The binder, an antibody Fv, covered a helical face of an acyl carrier protein from Streptomycetaceae, along with the loop that follows it and the C-terminal tail. This surface mixes exposed leucines with acidic side chains.

Target sequence: MDEEIRQVIAGAPKLRDIVPGLPADADLWDAGMDSVTSVQMMLLLEDHYGVEFPQAVLTRETFTSIRSIGSALAPLLDEQRATPR

Starting design: VH: DVQLQESGPSLVKPSQTLSLTCSVTGDTRNLNRWSWIRKFPGNRLEYMGYVRLSGGTNYNPSLKSRISITRDTSKNQYYLDLNSVTTEDTATYYCANIPRGYWGQGTLVTVSA VL: DIVLTQSPATLSVTPGNSVSLSCRASQSVQLLLHWYQQKSHESPRLLIKYANILQSGIPSRFSGSGSGTDFTLSINSVETEDFGMYFCQQSSGSAYTFGGGTKLEIK

The two are predicted to dock like this:
């Protein structure tokens, strides 16, 4: 999951050069993410995974790292995939 | 790899219901919104609405009184019904997953007496 | 409804030259502006989403810029396969809307 998230968020121009080689626990804000890029990253993740982040998870803490993004996505994906086809 | 294919009649009479099917194949994991868009003569595009896998819908307000978008998830099929058509509904109809950029090839529907 | 106004309606260009296509929104759509290409007898092809995010498989000569109400699609060194219609689309409002399109044609 971390590698898939890495590829998705690398679509945002400012993250493209930062994200390769960045550890999953590394702070994205310290690595150079800004508020505009964080919104683009969130939207890219929603498009890719077919989810909508609840307002409660739209926090700086959620989007601090690849790992924290994965932790927020996991329950959303479990709910989505439990829905009948 | 995801493929979308529209099917249905190419000619519909005024006042009838236009019914189209979108058949989807390939890896549809994480694909949640299935949309219908139409292109009028003169190249104007109009979003019609979408259906979620849960059955929830979002419709263009201009069409809300006439439109129904439904799904059969076991068949990976998504359906458009547009009631009470007129000649102004003549268009090429597309199904799509807009967030991921997947579009069918489109099907021309002519509404004519 | 959010109205998207594209200009020019038609743009004639010699291959190898660069062009810019404009899309203006009737109210702010923030970053929620997307660009499509549609060639004759084809379905729309997503080029750019969220103002400036180039989609996989789209040549790097395409780029997007802008936010709020004023957006630009740029094509650096136009190639013959680039001719066709270009549409902007917004996803900010309750209903998505498309611009009227710009036709890119050979000069």
């Amino acid at each position: 999951m971390d590698e898939e998230i890495r590829q998705v968020i690398a679509g945002a121009p400012k993250l493209r050069d930062i994200v390769p080689g960045l550890p999953a626990d590394a702070d994205l804000w310290d690595a150079g993410m800004d508020s505009v890029t964080s919104v683009q990253m969130m939207l890219l993740l929603e498009d890719h995974y077919g989810v909508e982040f609840p307002q409660a998870v739209l926090t700086r803490e959620t989007f601090t790292s690849i790992r924290s993004i994965g932790s927020a996505l996991a329950p959303l994906l479990d709910e989505q995939r439990a829905t009948p086809r | 790899d995801v493929q979308l294919q529209e099917s249905g009649p190419s000619l519909v009479k005024p006042s009838q219901t236009l019914s189209l099917t979108c058949s989807v194949t390939g890896d549809t994991r994480n694909l949640n919104r299935w949309s219908w868009i139409r292109k009028f003569p003169g190249n104007r595009l109009e979003y019609m609405g979408y259906v979620r896998l849960s059955g929830g819908t979002n419709y263009n307000p201009s069409l809300k009184s006439r439109i129904s978008i439904t799904r059969d998830t076991s068949k990976n099929q998504y359906y458009l019904d547009l009631n009470s058509v007129t000649t102004e509904d003549t268009a090429t109809y597309y199904c799509a997953n807009i967030p991921r950029g997947y579009w069918g090839q489109g099907t021309l529907v002519t509404v004519s007496a | 409804d959010i109205v998207l106004t594209q200009s020019p309606a038609t743009l004639s260009v010699t291959p190898g030259n660069s062009v810019s296509l404009s899309c203006r929104a009737s109210q702010s759509v923030q970053l929620l502006l997307h660009w499509y290409q549609q060639k004759s007898h084809e379905s729309p092809r997503l080029l750019i989403k969220y103002a400036n995010i180039l989609q996989s498989g789209i040549p790097s000569r395409f780029s997007g810029s802008g936010s709020g109400t004023d957006f630009t699609l740029s094509i650096n060194s136009v190639e013959t396969e680039d001719f066709g219609m270009y549409f902007c689309q917004q996803s900010s409002g309750s209903a998505y809307t498309f611009g009227g399109g710009t036709k890119l044609e050979i000069k």

Every structure and binding outcome here was predicted by computer, and none was measured. Numbering is sequential along each chain, not by an antibody scheme.

At the start, the light chain lay across target Q40, L43 and L44, while the heavy chain covered target H48 through E52 and reached R85. Both chains met at target D47.

## Step 1

Status of heavy-chain T28L+N30S: predicted affinity fell far below that of the starting design. In CDR-H1, T28 had only grazed target R85, whereas N30 had rested against target Y49 and formed a backbone hydrogen bond with G50. The variant could not be placed reliably. Shorter serine may have supported that contact poorly, though the leucine could also be responsible.

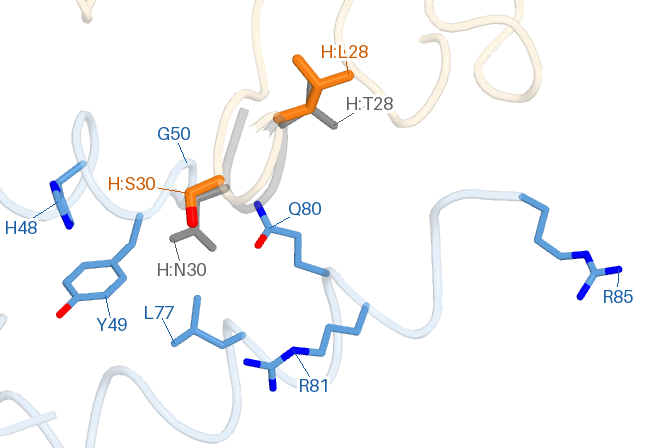
Heavy-chain T28L+N30S near target Y49, G50 and R85, with old side chains gray, new ones orange and target residues blue. Throughout, dashed lines are the polar contacts of just the one model drawn; the text follows the consensus of the predictions, so the two can differ.

## Step 2

Predicted binding with light-chain L32A+N52T worsened sharply. L32 in CDR-L1 had contacted target L43, and N52 in CDR-L2 had hydrogen-bonded to target Q40. No dependable complex emerged. Alanine offers little hydrophobic surface and threonine lacks asparagine's amide, so either contact may have suffered.

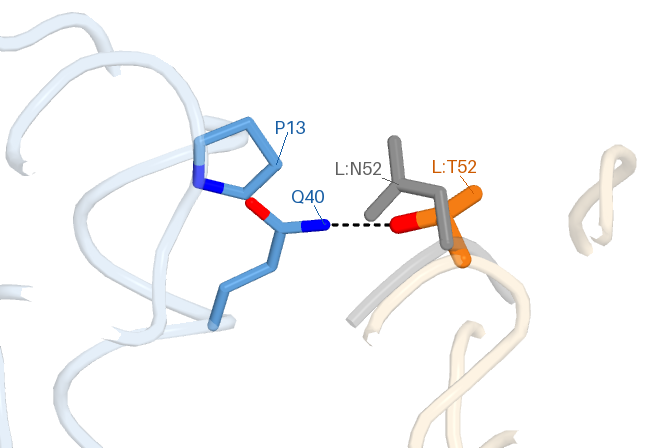
Light-chain N52T beside target P13 and Q40.

## Step 3

Light-chain L31I+N52S rendered the modelled binder far less sticky toward the target. Both original residues had touched target Q40, L31 by packing and N52 by a hydrogen bond. The variant's placement was uncertain, but isoleucine's earlier branching and serine's shorter reach plausibly disturbed the fit around that glutamine.

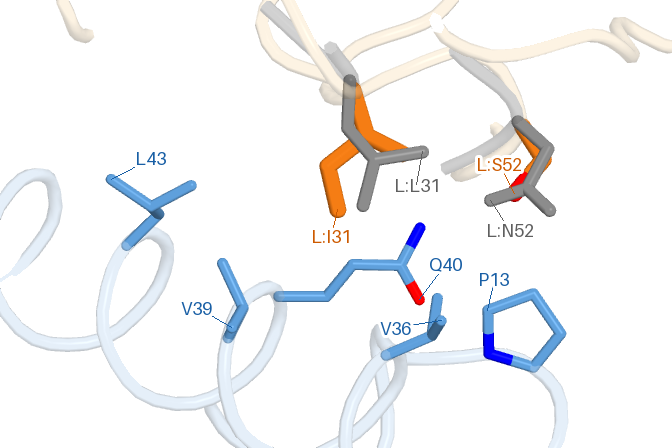
Light-chain L31I+N52S laid onto the earlier pose, near target V36, V39 and Q40.

## Step 4

Heavy-chain P99K+R100V with light-chain L31I+Y50W: a much worse predicted binder. In CDR-H3, P99 had leaned on target D47, and R100 had bonded to the target H48 backbone. Light-chain Y50 had spanned target L43, L44 and D47, hydrogen-bonding to D47 and, through its backbone, Q40. Valine and tryptophan gave up the original polar groups, but with no trustworthy structure, no single cause stood out.

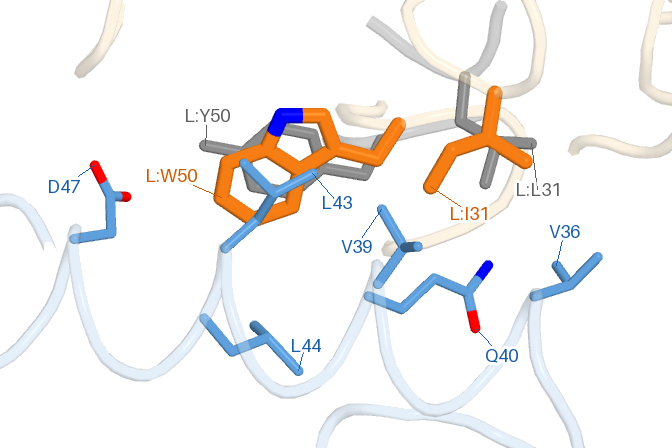
Light-chain L31I+Y50W against target Q40, L43, L44 and D47.

## Step 5

Status of heavy-chain T28I+R33Y+R100N with light-chain L32A: predicted affinity dropped steeply from the incumbent's. Tyrosine could not reproduce the salt bridge from heavy-chain R33 to target E52, and the side chains contacting target H48 and L43 were both shortened. The complex was too uncertain to show which change mattered.

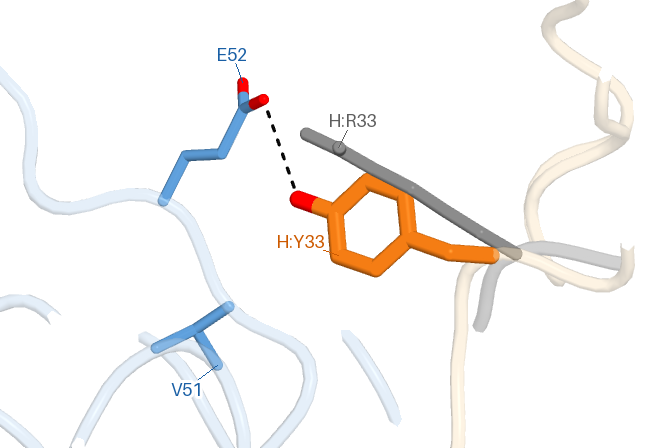
Heavy-chain R33Y beside target V51 and E52.

## Step 6

Computed binding with heavy-chain N30L+P99L and light-chain L31F+Y50H worsened greatly. The binder adopted a different pose. Heavy-chain L30 lost the backbone bond to target G50 and only brushed Y49, while L99 still touched target D47. Light-chain F31 stayed against target Q40. Light-chain H50 kept a hydrogen bond to target D47 and contacted L44 and H48, but lost L43 and Q40, suggesting that the D47 bond alone could not hold the original arrangement.

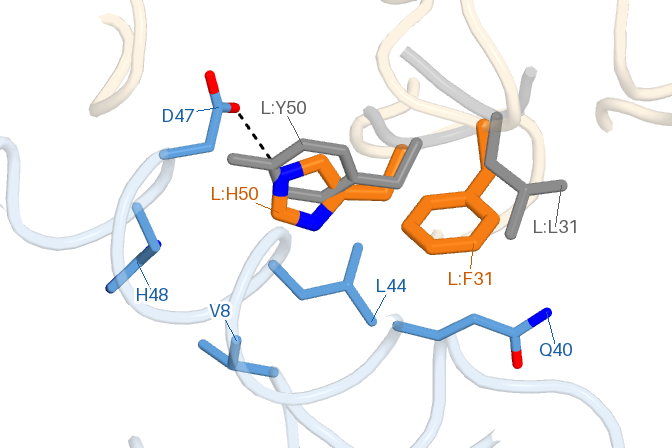
Light-chain L31F+Y50H near target Q40, L44, D47 and H48, with the old binder laid onto the new pose.

## Step 7

Heavy-chain R52K+L53A+R100N with light-chain L32K rendered the modelled binder stickier, and this variant became the incumbent. Heavy-chain K52 in CDR-H2 preserved the salt bridge to target E52, and position 53 had no stable contact before or after. Heavy-chain N100 bonded to the backbone of target D47 instead of H48. Light-chain K32 still met target L43, presumably through its aliphatic stem. R100N had also appeared in step 5, so the accompanying mutations mattered, and none could take sole credit.

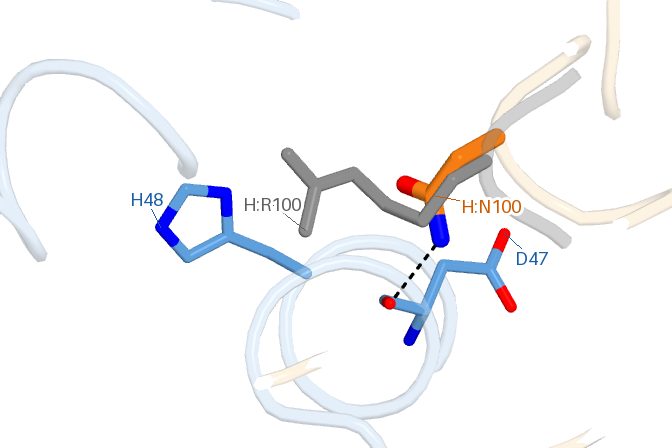
Heavy-chain R100N beside target D47 and H48.

## Step 8

Light-chain Y50W+N52R: a far worse predicted binder than the new incumbent. Both mutations enlarged CDR-L2 side chains, and the model found no convincing placement. Tryptophan lacks the hydroxyl that probably bonded to target D47, and arginine may have crowded the space where asparagine had met target Q40.

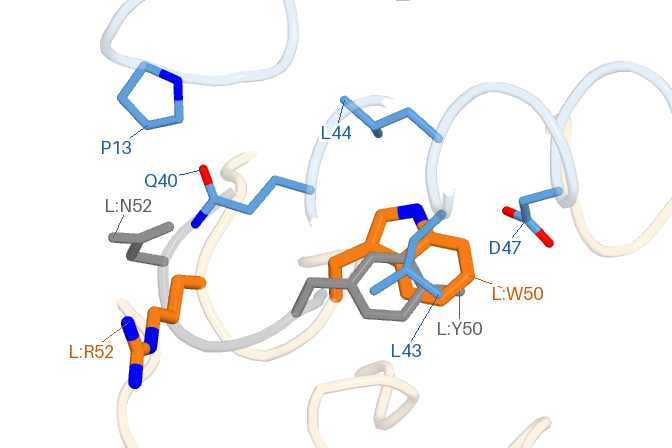
Light-chain Y50W+N52R near target P13, Q40, L43, L44 and D47.

## Step 9

Status of heavy-chain N30G+P99L: predicted affinity was greatly diminished. Glycine lost the incumbent's hydrogen bonds to target G50 and R81 and merely skimmed Y49, while leucine made only glancing contact with target D47. Heavy-chain N32 also lost its packing against target G50, and N100 its bond to the D47 backbone. The spread of these losses suggested that both loops had loosened.

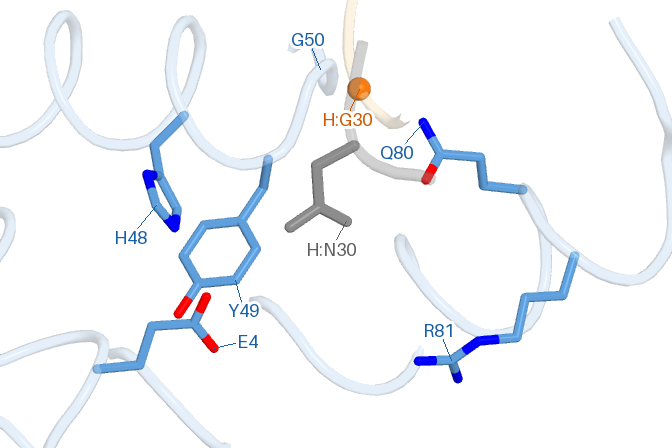
Heavy-chain N30G near target Y49, G50 and R81.

## Step 10

Predicted binding with heavy-chain N100Q and light-chain L31P+K49T+N52Y worsened markedly. Threonine removed the charge behind the salt bridge from light-chain framework residue K49 to target D47. The other mutations altered residues touching the target D47 backbone, V36 and Q40. No reliable complex was obtained, so these effects could not be separated.

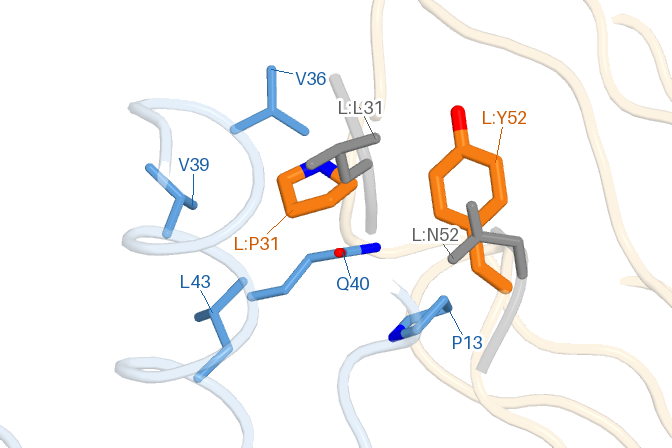
Light-chain L31P+N52Y laid onto the earlier pose, near target P13, V36 and Q40.

## Step 11

Light-chain K49R+Y50F rendered the binder much less sticky in the model, leaving its position uncertain. Although conservative, both mutations changed partners of target D47. Arginine keeps lysine's charge but presents it with a different geometry, and phenylalanine keeps the ring but drops the hydroxyl. This acid seemed to need precisely placed donors.

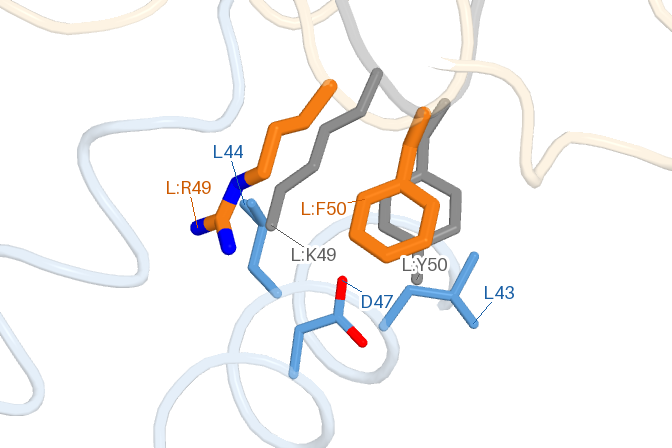
Light-chain K49R+Y50F beside target L43, L44 and D47.

## Step 12

Heavy-chain N32G+N100S: a much worse predicted binder. The asparagines had hydrogen-bonded to the backbone of target G50 and D47, respectively, and neither replacement held a lasting contact. Heavy-chain N30 also lost its backbone bond to G50. The smaller residues probably could not reach the target's main chain.

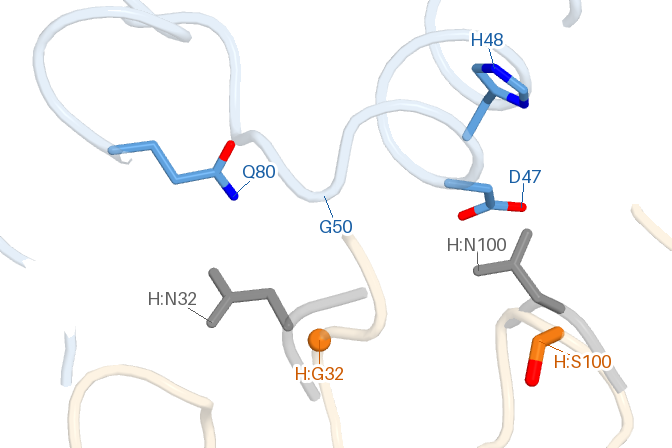
Heavy-chain N32G+N100S near target D47, H48 and G50.

## Step 13

Status of heavy-chain N30R+P99N: predicted affinity improved, and the pair was carried forward. R30 kept the contacts with target Y49 and G50 and traded a hydrogen bond to target R81 for a salt bridge with E4. N99 stayed against target D47 and added a hydrogen bond, which proline's side chain cannot make. Each gave an acidic residue a complementary partner, a likely basis for their joint gain.

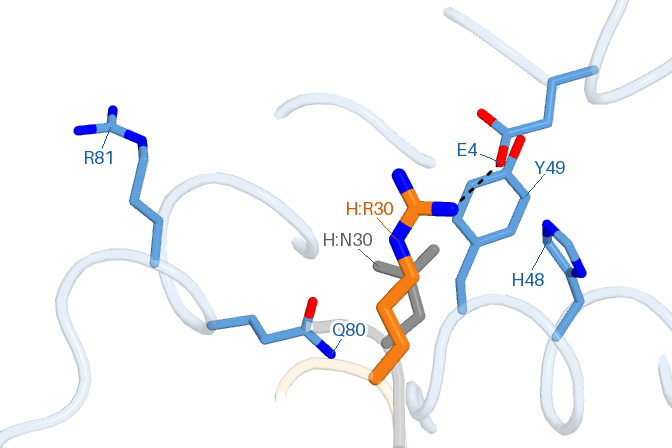
Heavy-chain N30R near target E4, Y49 and R81.

## Step 14

Computed binding with heavy-chain R30S+K52Y and light-chain K32E+Y50M worsened severely, and no credible pose remained. The heavy-chain mutations removed the charges paired with target E4 and E52. Light-chain E32 brought negative charge toward an acidic target, and M50 lacked the ring and hydroxyl that had engaged target L43 and D47. Any of these could have contributed.

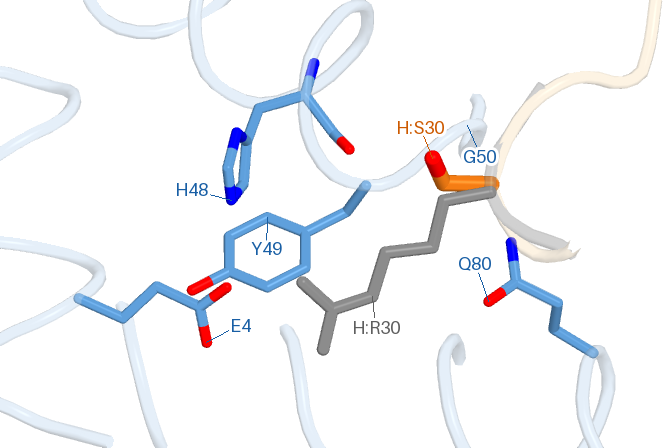
Heavy-chain R30S laid onto the earlier pose, near target E4, Y49 and G50.

## Step 15

Heavy-chain R30G+N32T+N99S with light-chain K49A rendered the modelled binder far less sticky. Heavy-chain N32 had by then only grazed target G50 and E52. The other mutations removed the salt bridges to target E4 and D47 and shortened a hydrogen-bond donor to D47. Weaker pairing with these acids was a plausible cause, though the variant could not be positioned with any certainty.

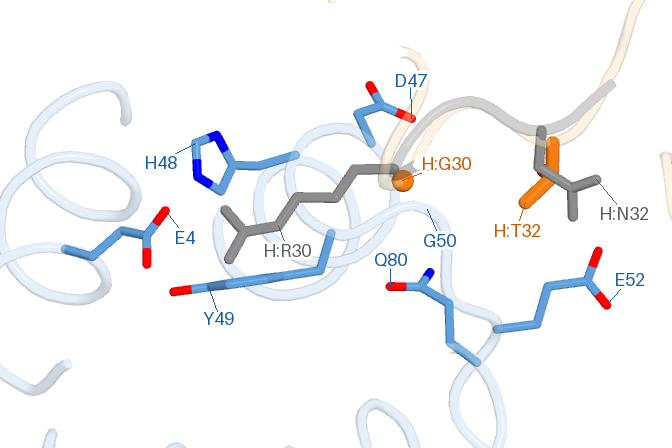
Heavy-chain R30G+N32T laid onto the earlier pose, near target E4, G50 and E52.

## Step 16

Heavy-chain R33L with light-chain A51V: a better predicted binder, and both mutations were kept. Neither new side chain held a stable target contact. The salt bridge from heavy-chain R33 to target E52 vanished, although heavy-chain K52 still paired with that acid. Heavy-chain R29 gained a hydrogen bond to the target Q80 backbone, while light-chain L31 lost contact with target Q40. These contacts did not clearly explain the gain.

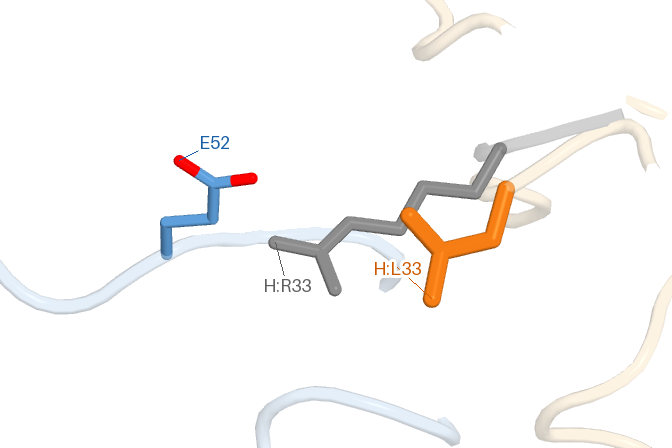
Heavy-chain R33L beside target E52.

## The final design

The step 16 variant was the best overall, with a confidently modelled interface and far better predicted binding than the start. It carried heavy-chain N30R+R33L+R52K+L53A+P99N+R100N and light-chain L32K+A51V.

Final sequence: VH: DVQLQESGPSLVKPSQTLSLTCSVTGDTRRLNLWSWIRKFPGNRLEYMGYVKASGGTNYNPSLKSRISITRDTSKNQYYLDLNSVTTEDTATYYCANINNGYWGQGTLVTVSA VL: DIVLTQSPATLSVTPGNSVSLSCRASQSVQLKLHWYQQKSHESPRLLIKYVNILQSGIPSRFSGSGSGTDFTLSINSVETEDFGMYFCQQSSGSAYTFGGGTKLEIK

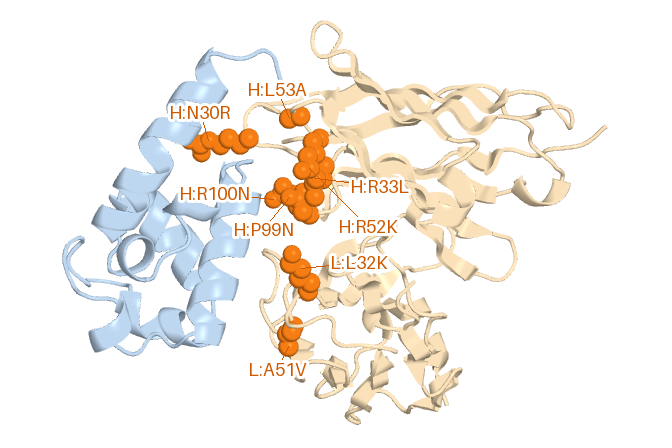
The whole final complex, with the target pale blue, the binder pale orange and side chains that differ from the start as orange spheres.

## What this target wants

The predictions favored surrounding target D47 with polar partners: light-chain K49 for charge, light-chain Y50 and heavy-chain N99 for hydrogen bonds, and heavy-chain N100 for its backbone. They also favored a long cation at heavy-chain 30, spanning target Y49 to reach E4 while its backbone bonded to G50. A cation at heavy-chain 52 served target E52, and the one at heavy-chain 33 was dispensable in the final setting.

Along the helix, the favored arrangement had light-chain Y50 and I53 over target L44, a long side chain at light-chain 32 against L43, light-chain L31 against V36 and V39, and the light-chain N52 amide at Q40. Heavy-chain R29 held the backbone of the target's tail.

The predictions argued against replacing light-chain L31, K49, Y50 or N52, even conservatively, and against shrinking heavy-chain 30, N32 or N100, or putting alanine at light-chain 32. Because mutations always came in groups, these preferences remain inferences about each position.